# A nanobody against a Lactonifactor phosphocarrier protein

The target was a phosphocarrier protein from Lactonifactor, or possibly one domain of it. The site comprised two helical stretches and their adjoining loops, and the binder was a 118-residue nanobody (VHH).

Target sequence: MTEFQYKISDELGFHARPVGLLVELVKGMDTAVTITKDGNTVSADQLVALMTLNVKKGDVITITLEDDCDEAELEKVKKFVEQTF

Starting nanobody: QVQLVETGGGLVQPGGSLKLSCAASGSISNILVMGWYRQAPGKQRELVATMVGDIPIISEDSVKGRFTISRDNAKNTVYLQMNSLKPEDTAVYYCNALLRERLTYEYWGQGTQVTVSS

The predicted pose of the binder on its target:
């Protein structure tokens, strides 16, 4: 299990299109990914759950890669999040 | 293809109310997300409210308690009820939709002008 925190810089936070892109990225991975905000954890392959977290600019989220992920998968998710949110 | 048409904008006094409608047509059976954005002149577009499935979310803190989003599934229409309007709410309001099968492609309406002025 590997995790990192990220502070949201996108003015719109978790809005539909980039959340949809995240869901498609995660669904293409062999590793399960979850996102936690303020103690609420949801699977990152569930668009409805992600949107209901109501993540906004300035919020800090924890992204967790379950199981034994390789560093390539970790870097893919980390870069995506930094470039999109 | 999906087409979105916003209606219900207009000029209203501070403290007044408007109800915006976004009617979806075309290949609409799989709309998962519909939302309202607004953009005032010289400002960045902001997310106001989203209907995710049947779950309403008010994203903009300044409109919480004043705006309500709802959906009529039979008409494939989402509504934004705007109460206690302030001059700061003046903007073009845009409807947006995301389909279940194409989470990476979004559809936009043409926008409807809301002006709150005495």
């Amino acid at each position: 299990m590997t995790e990192f925190q990220y502070k949201i810089s996108d003015e719109l936070g978790f809005h539909a299109r980039p959340v949809g892109l995240l869901v498609e990225l995660v669904k293409g991975m062999d590793t399960a990914v979850t996102i936690t905000k303020d103690g609420n954890t949801v699977s990152a392959d569930q668009l409805v759950a992600l949107m209901t977290l109501n993540v906004k600019k300035g919020d800090v989220i924890t992204i967790t890669l379950e199981d034994d992920c390789d560093e390539a998968e970790l870097e893919k998710v980390k870069k995506f999040v930094e470039q999109t949110f | 293809q999906v087409q979105l048409v916003e209606t219900g904008g207009g000029l209203v006094q501070p403290g007044g109310s408007l109800k915006l409608s976004c009617a979806a047509s075309g290949s609409i059976s799989n709309i998962l997300v519909m939302g309202w954005y607004r953009q005032a002149p010289g400002k960045q577009r902001e997310l106001v409210a989203t209907m995710v499935g049947d779950i309403p979310i008010i994203s903009e803190d300044s409109v919480k308690g004043r705006f309500t989003i709802s959906r009529d599934n039979a008409k494939n229409t989402v509504y934004l009820q705007m109460n206690s309007l302030k001059p700061e709410d003046t903007a073009v309001y845009y409807c947006n939709a995301l389909l279940r099968e194409r989470l990476t492609y979004e559809y936009w309406g043409q926008g409807t002008q809301v002006t709150v002025s005495s």

All structures and binding outcomes here came from prediction, and none was measured. Residues are numbered sequentially along each chain, not by an antibody scheme. Each variant was built on the working design, the best one so far, and compared with it.

## The CDR2 face and the flanks of CDR3

With isoleucine in place of Val52 in CDR2, the predicted interface was likely equal to that of the starting design. Valine packed against the target's Val48 and Met51, and the slightly larger isoleucine also reached target Leu47. Other contacts came and went, including the loss of a salt bridge from nanobody Asp61 to target Lys56. Valine stayed.

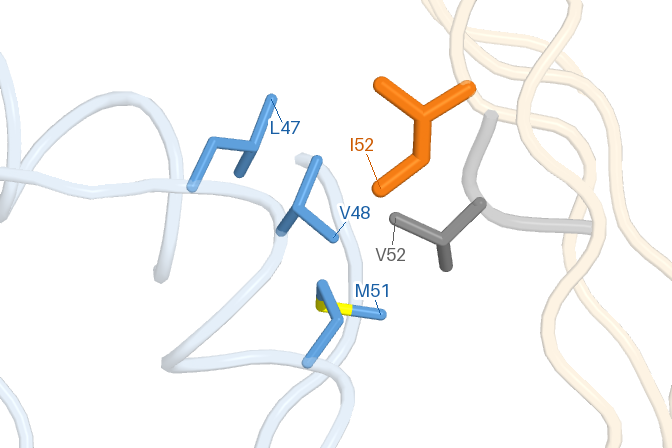
Isoleucine in place of Val52 beside target Leu47, Val48 and Met51, with the old side chain gray, the new one orange and target residues blue. Throughout, dashed lines are the polar contacts of just the one model drawn; some don't hold up in repeat predictions, and the text doesn't count them.

With asparagine in place of Ser59 in CDR2, predicted binding was better. Serine had only grazed the target's Asn54 and Lys56, whereas asparagine hydrogen-bonded to Asn54. The longer amide probably reached a partner that the short hydroxyl could not engage well. This became the working design.

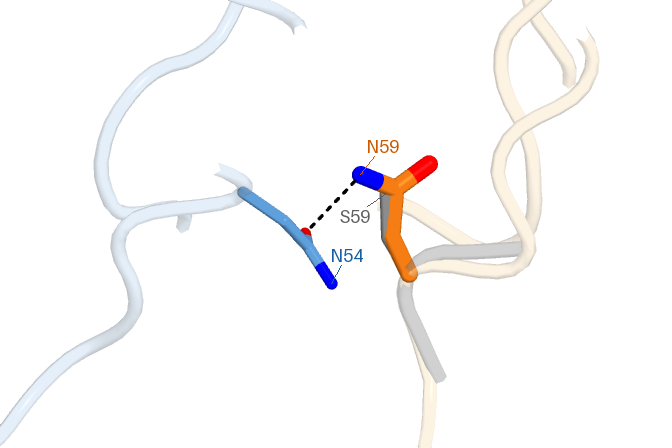
Asparagine in place of Ser59, with target Asn54.

Modelling phenylalanine in place of Val52 suggested far poorer binding. Valine's packing on target Val48 and Met51 gave way to a complex that could not be placed reliably. Since isoleucine had fitted, the rigid ring was probably too bulky. Valine was retained.

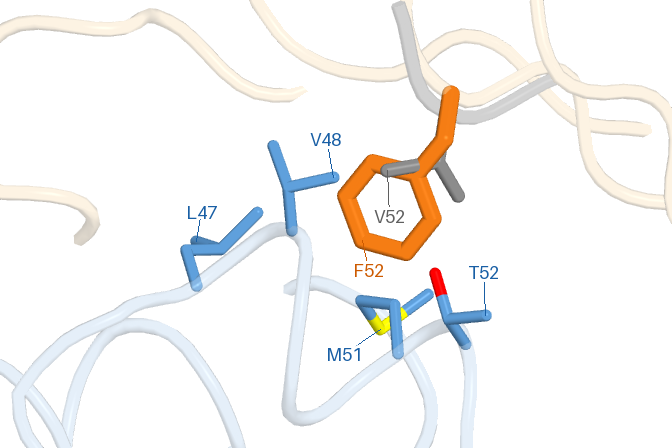
Phenylalanine in place of Val52, laid onto the earlier pose, with target Leu47, Val48, Met51 and Thr52.

For arginine in place of Tyr105 in CDR3, the computed verdict was neutral. Neither side chain held a lasting contact with the target, which may explain why the added charge mattered so little. Tyrosine remained.

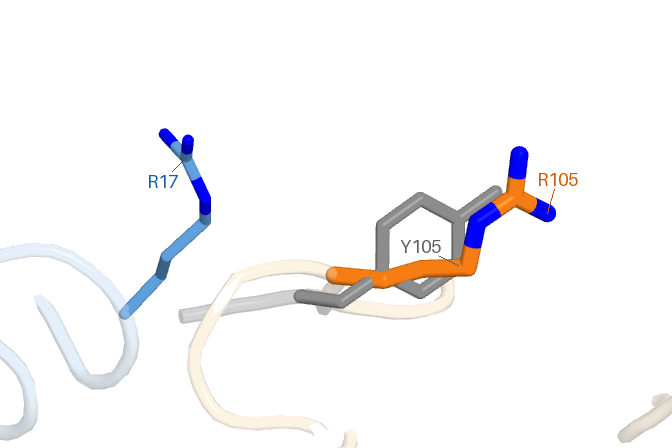
Arginine in place of Tyr105 near target Arg17, with the old binder laid onto the new pose.

With tyrosine in place of Val52, histidine in place of Ile55 and arginine in place of Asn96, the predicted interface was far worse. No dependable pose emerged. Ile55 in CDR2 had only brushed target Val48 and Thr52, as had Asn96 in CDR3 with target Ala16. Another ring at position 52 was a plausible cause, but the effects could not be separated, and all three substitutions were dropped.

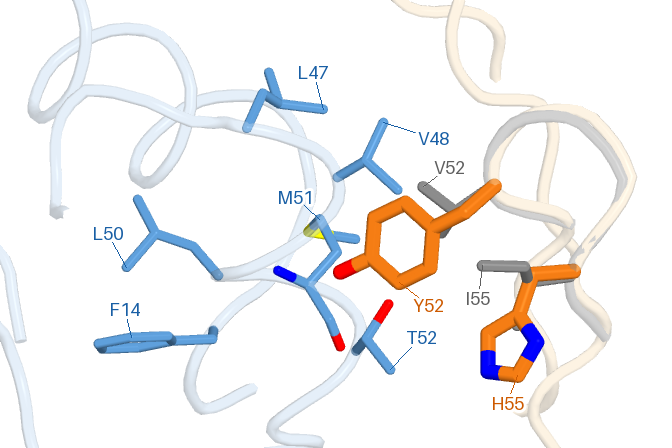
Tyrosine in place of Val52 and histidine in place of Ile55, laid onto the earlier pose, with target residues including Leu47, Val48, Met51 and Thr52.

With tyrosine in place of Thr50 in CDR2, binding was expected to be worse. Threonine made only slight contact with target Met51, and the variant's placement was uncertain. The gap may have been too narrow for a ring, so threonine stayed.

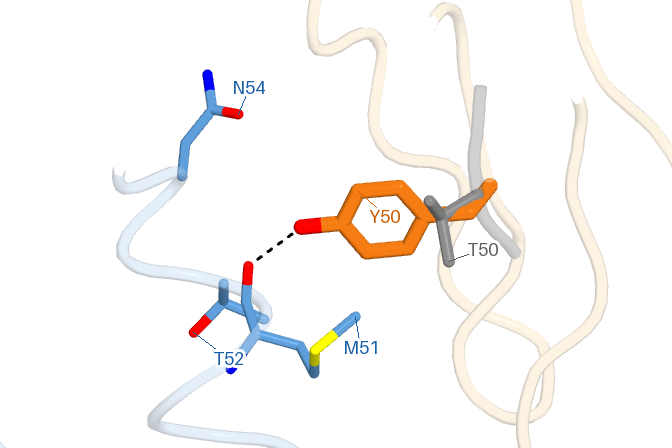
Tyrosine in place of Thr50, with target Met51, Thr52 and Asn54.

## CDR3 along the target's Ala16–Glu24 helix

Modelling tyrosine in place of Leu103 suggested essentially unchanged binding. Leucine lay against target Gly20, Val23 and Leu47. Tyrosine packed on Gly20, Leu21 and Glu24 and hydrogen-bonded to Glu24. Nanobody Tyr37 gained contact with target His15, while nanobody Thr104 lost target Leu21. The exchanges seemed to cancel, and leucine was kept.

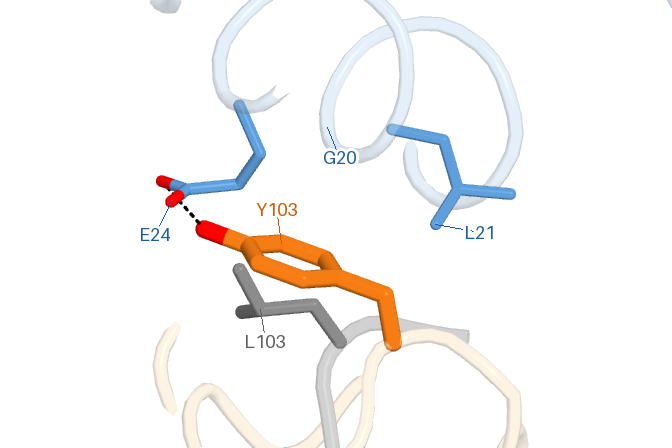
Tyrosine in place of Leu103 by target Gly20, Leu21 and Glu24, with the old binder laid onto the new pose.

For isoleucine in place of Leu103, the predicted verdict was neutral. This isomer preserved leucine's contacts with target Gly20, Val23 and Leu47 and added Glu24. It presumably covered much the same surface, and it was not adopted.

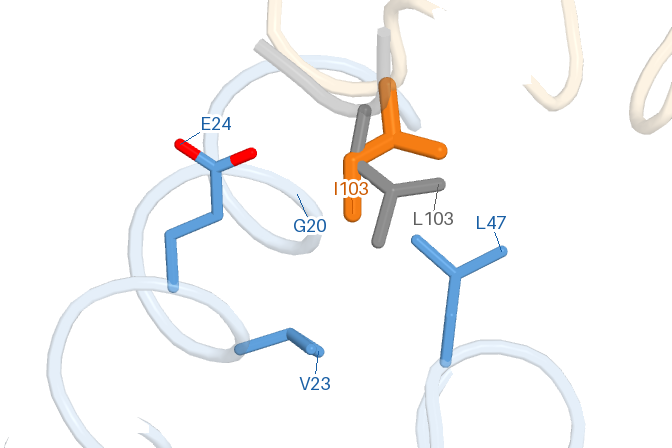
Isoleucine in place of Leu103, with target Gly20, Val23, Glu24 and Leu47.

With valine in place of Leu98, the modelled interface was likely on a par with that of the working design. Leucine packed on target Ala16, and valine met both Ala16 and Arg17 in a shifted pose. The nanobody's framework residues Tyr37 and Arg45 gained packing on target His15 and Leu12, but the losses included its Asn59 hydrogen bond. Leucine stayed.

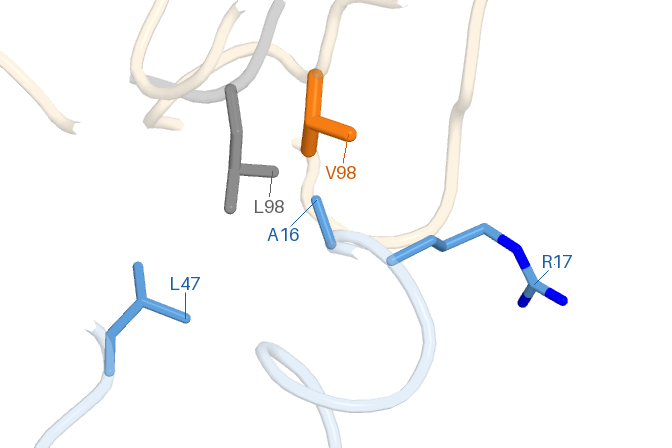
Valine in place of Leu98, with target Ala16, Arg17 and Leu47.

With leucine in place of Ile55, glutamate in place of Asn96 and phenylalanine in place of Leu98, predicted binding was far worse. Of the old residues, only Leu98 had packed firmly, on target Ala16, and the variant yielded no credible arrangement. A ring or a charge near that small nonpolar residue might have been disruptive, but no substitution was isolated. None was carried forward.

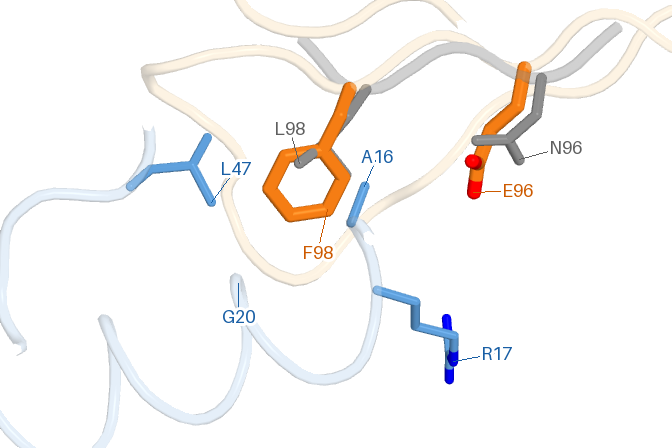
Phenylalanine in place of Leu98 and glutamate in place of Asn96, with target Ala16, Arg17, Gly20 and Leu47.

## CDR1 and the far side of CDR3

Modelling lysine in place of Leu32, serine in place of Asn59 and proline in place of Tyr105 suggested far poorer binding. The complex had no well-defined pose. The variant put a charge where CDR1 had packed on target Leu47, removed the amide that bonded to target Asn54, and constrained the CDR3 backbone at a position without lasting contacts. Any of these could have contributed, and all were discarded.

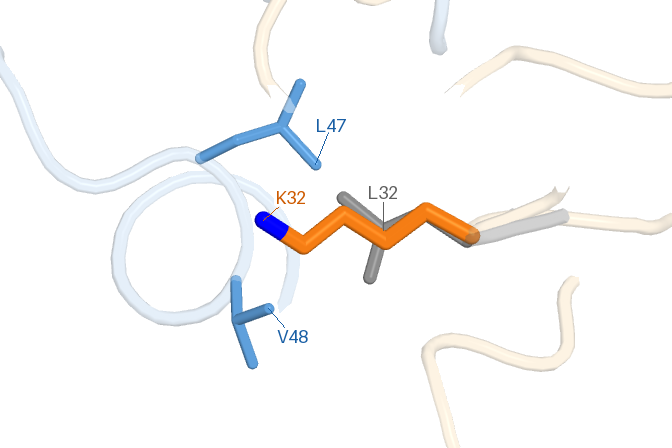
Lysine in place of Leu32, laid onto the earlier pose, with target Leu47 and Val48.

For glycine in place of Leu103, the computed verdict was neutral. Leucine's contacts with target Gly20, Val23 and Leu47 disappeared, and the pose shifted so that nanobody Tyr37 and Arg45 met target His15 and Leu12. Together with the tyrosine and isoleucine variants, this implied that the side chain was dispensable, perhaps because other contacts compensated. The working design kept leucine.

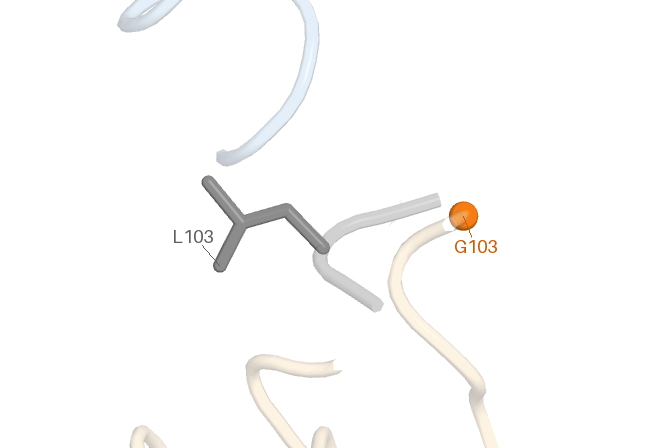
Glycine in place of Leu103, with the old binder laid onto the new pose and no target residue near enough to draw.

With phenylalanine in place of Leu32 in CDR1, the predicted interface was likely equal to that of the working design. Both side chains packed on target Leu47, so a ring evidently had room. The pose moved, gaining contacts with target Leu12 and Val48 but losing others, including the hydrogen bond to target Asn54. The substitution was set aside.

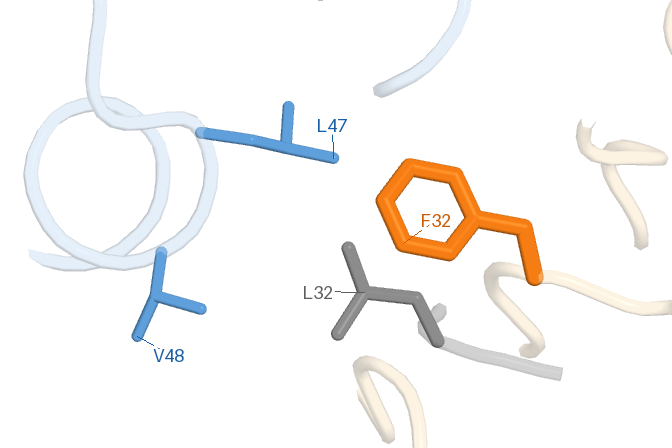
Phenylalanine in place of Leu32, with target Leu47 and Val48.

With proline in place of Glu106 in CDR3, binding was expected to be far worse. Glutamate had rested against target Arg17, while the variant could not be positioned with confidence. Proline removes both the negative charge and the backbone NH, so it may have cost an attraction to the arginine or distorted CDR3. It was not kept.

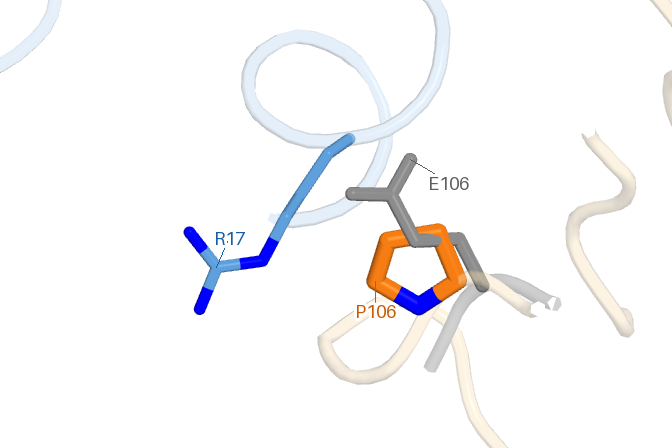
Proline in place of Glu106, with target Arg17.

Modelling aspartate in place of Glu106 suggested better binding. Both acids packed on target Arg17, and nanobody Tyr37 now packed on target His15. That contact had also appeared in neutral variants, so the contacts did not fully explain the gain. The shorter acid may have held its charge more favorably near the arginine. This became the working design.

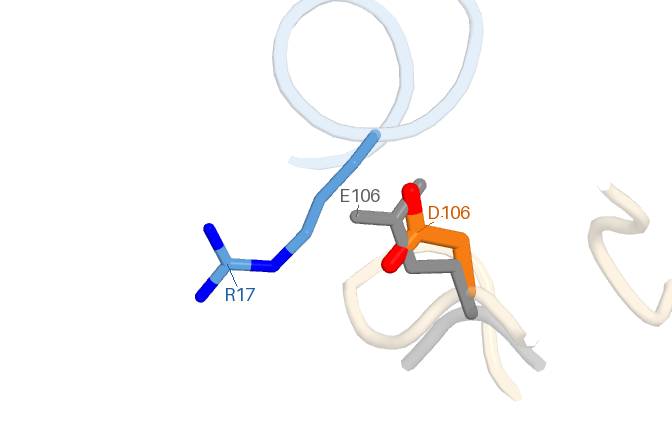
Aspartate in place of Glu106, with target Arg17.

For tyrosine in place of Leu32, isoleucine in place of Val52 and aspartate in place of Thr104, the predicted verdict was strongly favorable. Tyr32 kept the packing on target Leu47, and Ile52 added that leucine to its contacts with target Val48 and Met51. Thr104 had made a backbone hydrogen bond to target Arg17 and packed on Leu21 and Glu24, whereas Asp104 only skimmed Arg17 and Leu21.

Elsewhere, nanobody Arg45, Thr50 and Ile55 gained packing on target Leu12, Met51 and Val48, respectively. Target Lys56 lost its salt bridge to nanobody Asp61, but also the like charge of nanobody Lys64. Closer nonpolar packing and another acid near Arg17 may both have helped. No single substitution could be credited, and Ile52 alone had earlier been neutral. All three were kept.

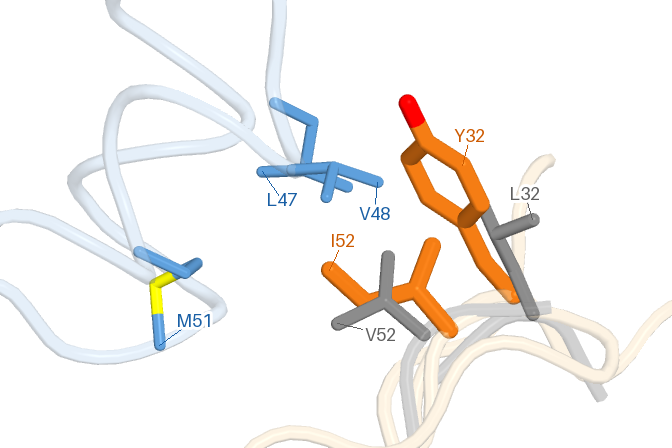
Isoleucine in place of Val52 and tyrosine in place of Leu32 by target Leu47, Val48 and Met51, with the old binder laid onto the new pose.

## The assembled interface

That variant was the best overall, carrying Tyr32, Ile52, Asn59, Asp104 and Asp106. It was predicted to bind far better than the starting nanobody, although its modelled interface was only moderately confident.

Final nanobody: QVQLVETGGGLVQPGGSLKLSCAASGSISNIYVMGWYRQAPGKQRELVATMIGDIPIINEDSVKGRFTISRDNAKNTVYLQMNSLKPEDTAVYYCNALLRERLDYDYWGQGTQVTVSS

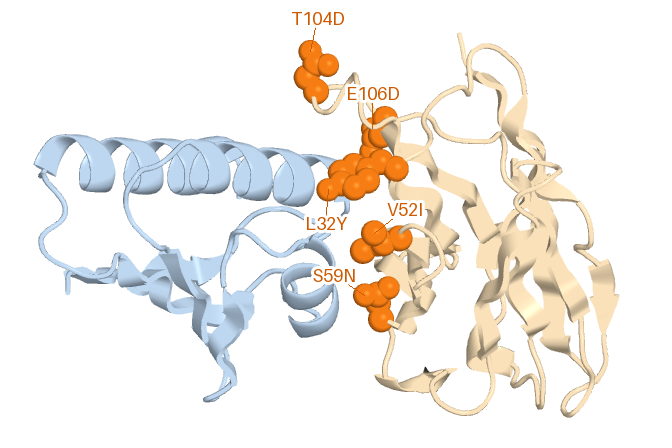
The whole final complex, with the target pale blue, the binder pale orange and side chains that differ from the start as orange spheres.

The predictions favored nonpolar cover over the target's Leu47, Val48 and Met51. Nanobody position 52 suited valine or isoleucine, supported by Thr50, Ile55 and Ile57, while position 32 accepted leucine or an aromatic ring. Nanobody Val33 and Leu98 covered target Ala16, and framework Tyr37 and Arg45 lay against the target's Leu12–His15 loop.

Around this core, the models favored well-placed polar partners. In the final complex, nanobody Asn59 hydrogen-bonded to target Asn54 and the backbone of Met51, and nanobody Asp106 formed a salt bridge with target Arg17. The framework paired Glu60 with target Lys56 and Gln44 with target Glu11. Nanobody position 103 was permissive, and 105 tolerated arginine.

The predictions argued against aromatic rings at nanobody positions 50 and 52 and proline at 106. Lysine at 32, charges at 96, phenylalanine at 98 and proline at 105 appeared only in unfavorable combinations, so they called for caution without being individually ruled out.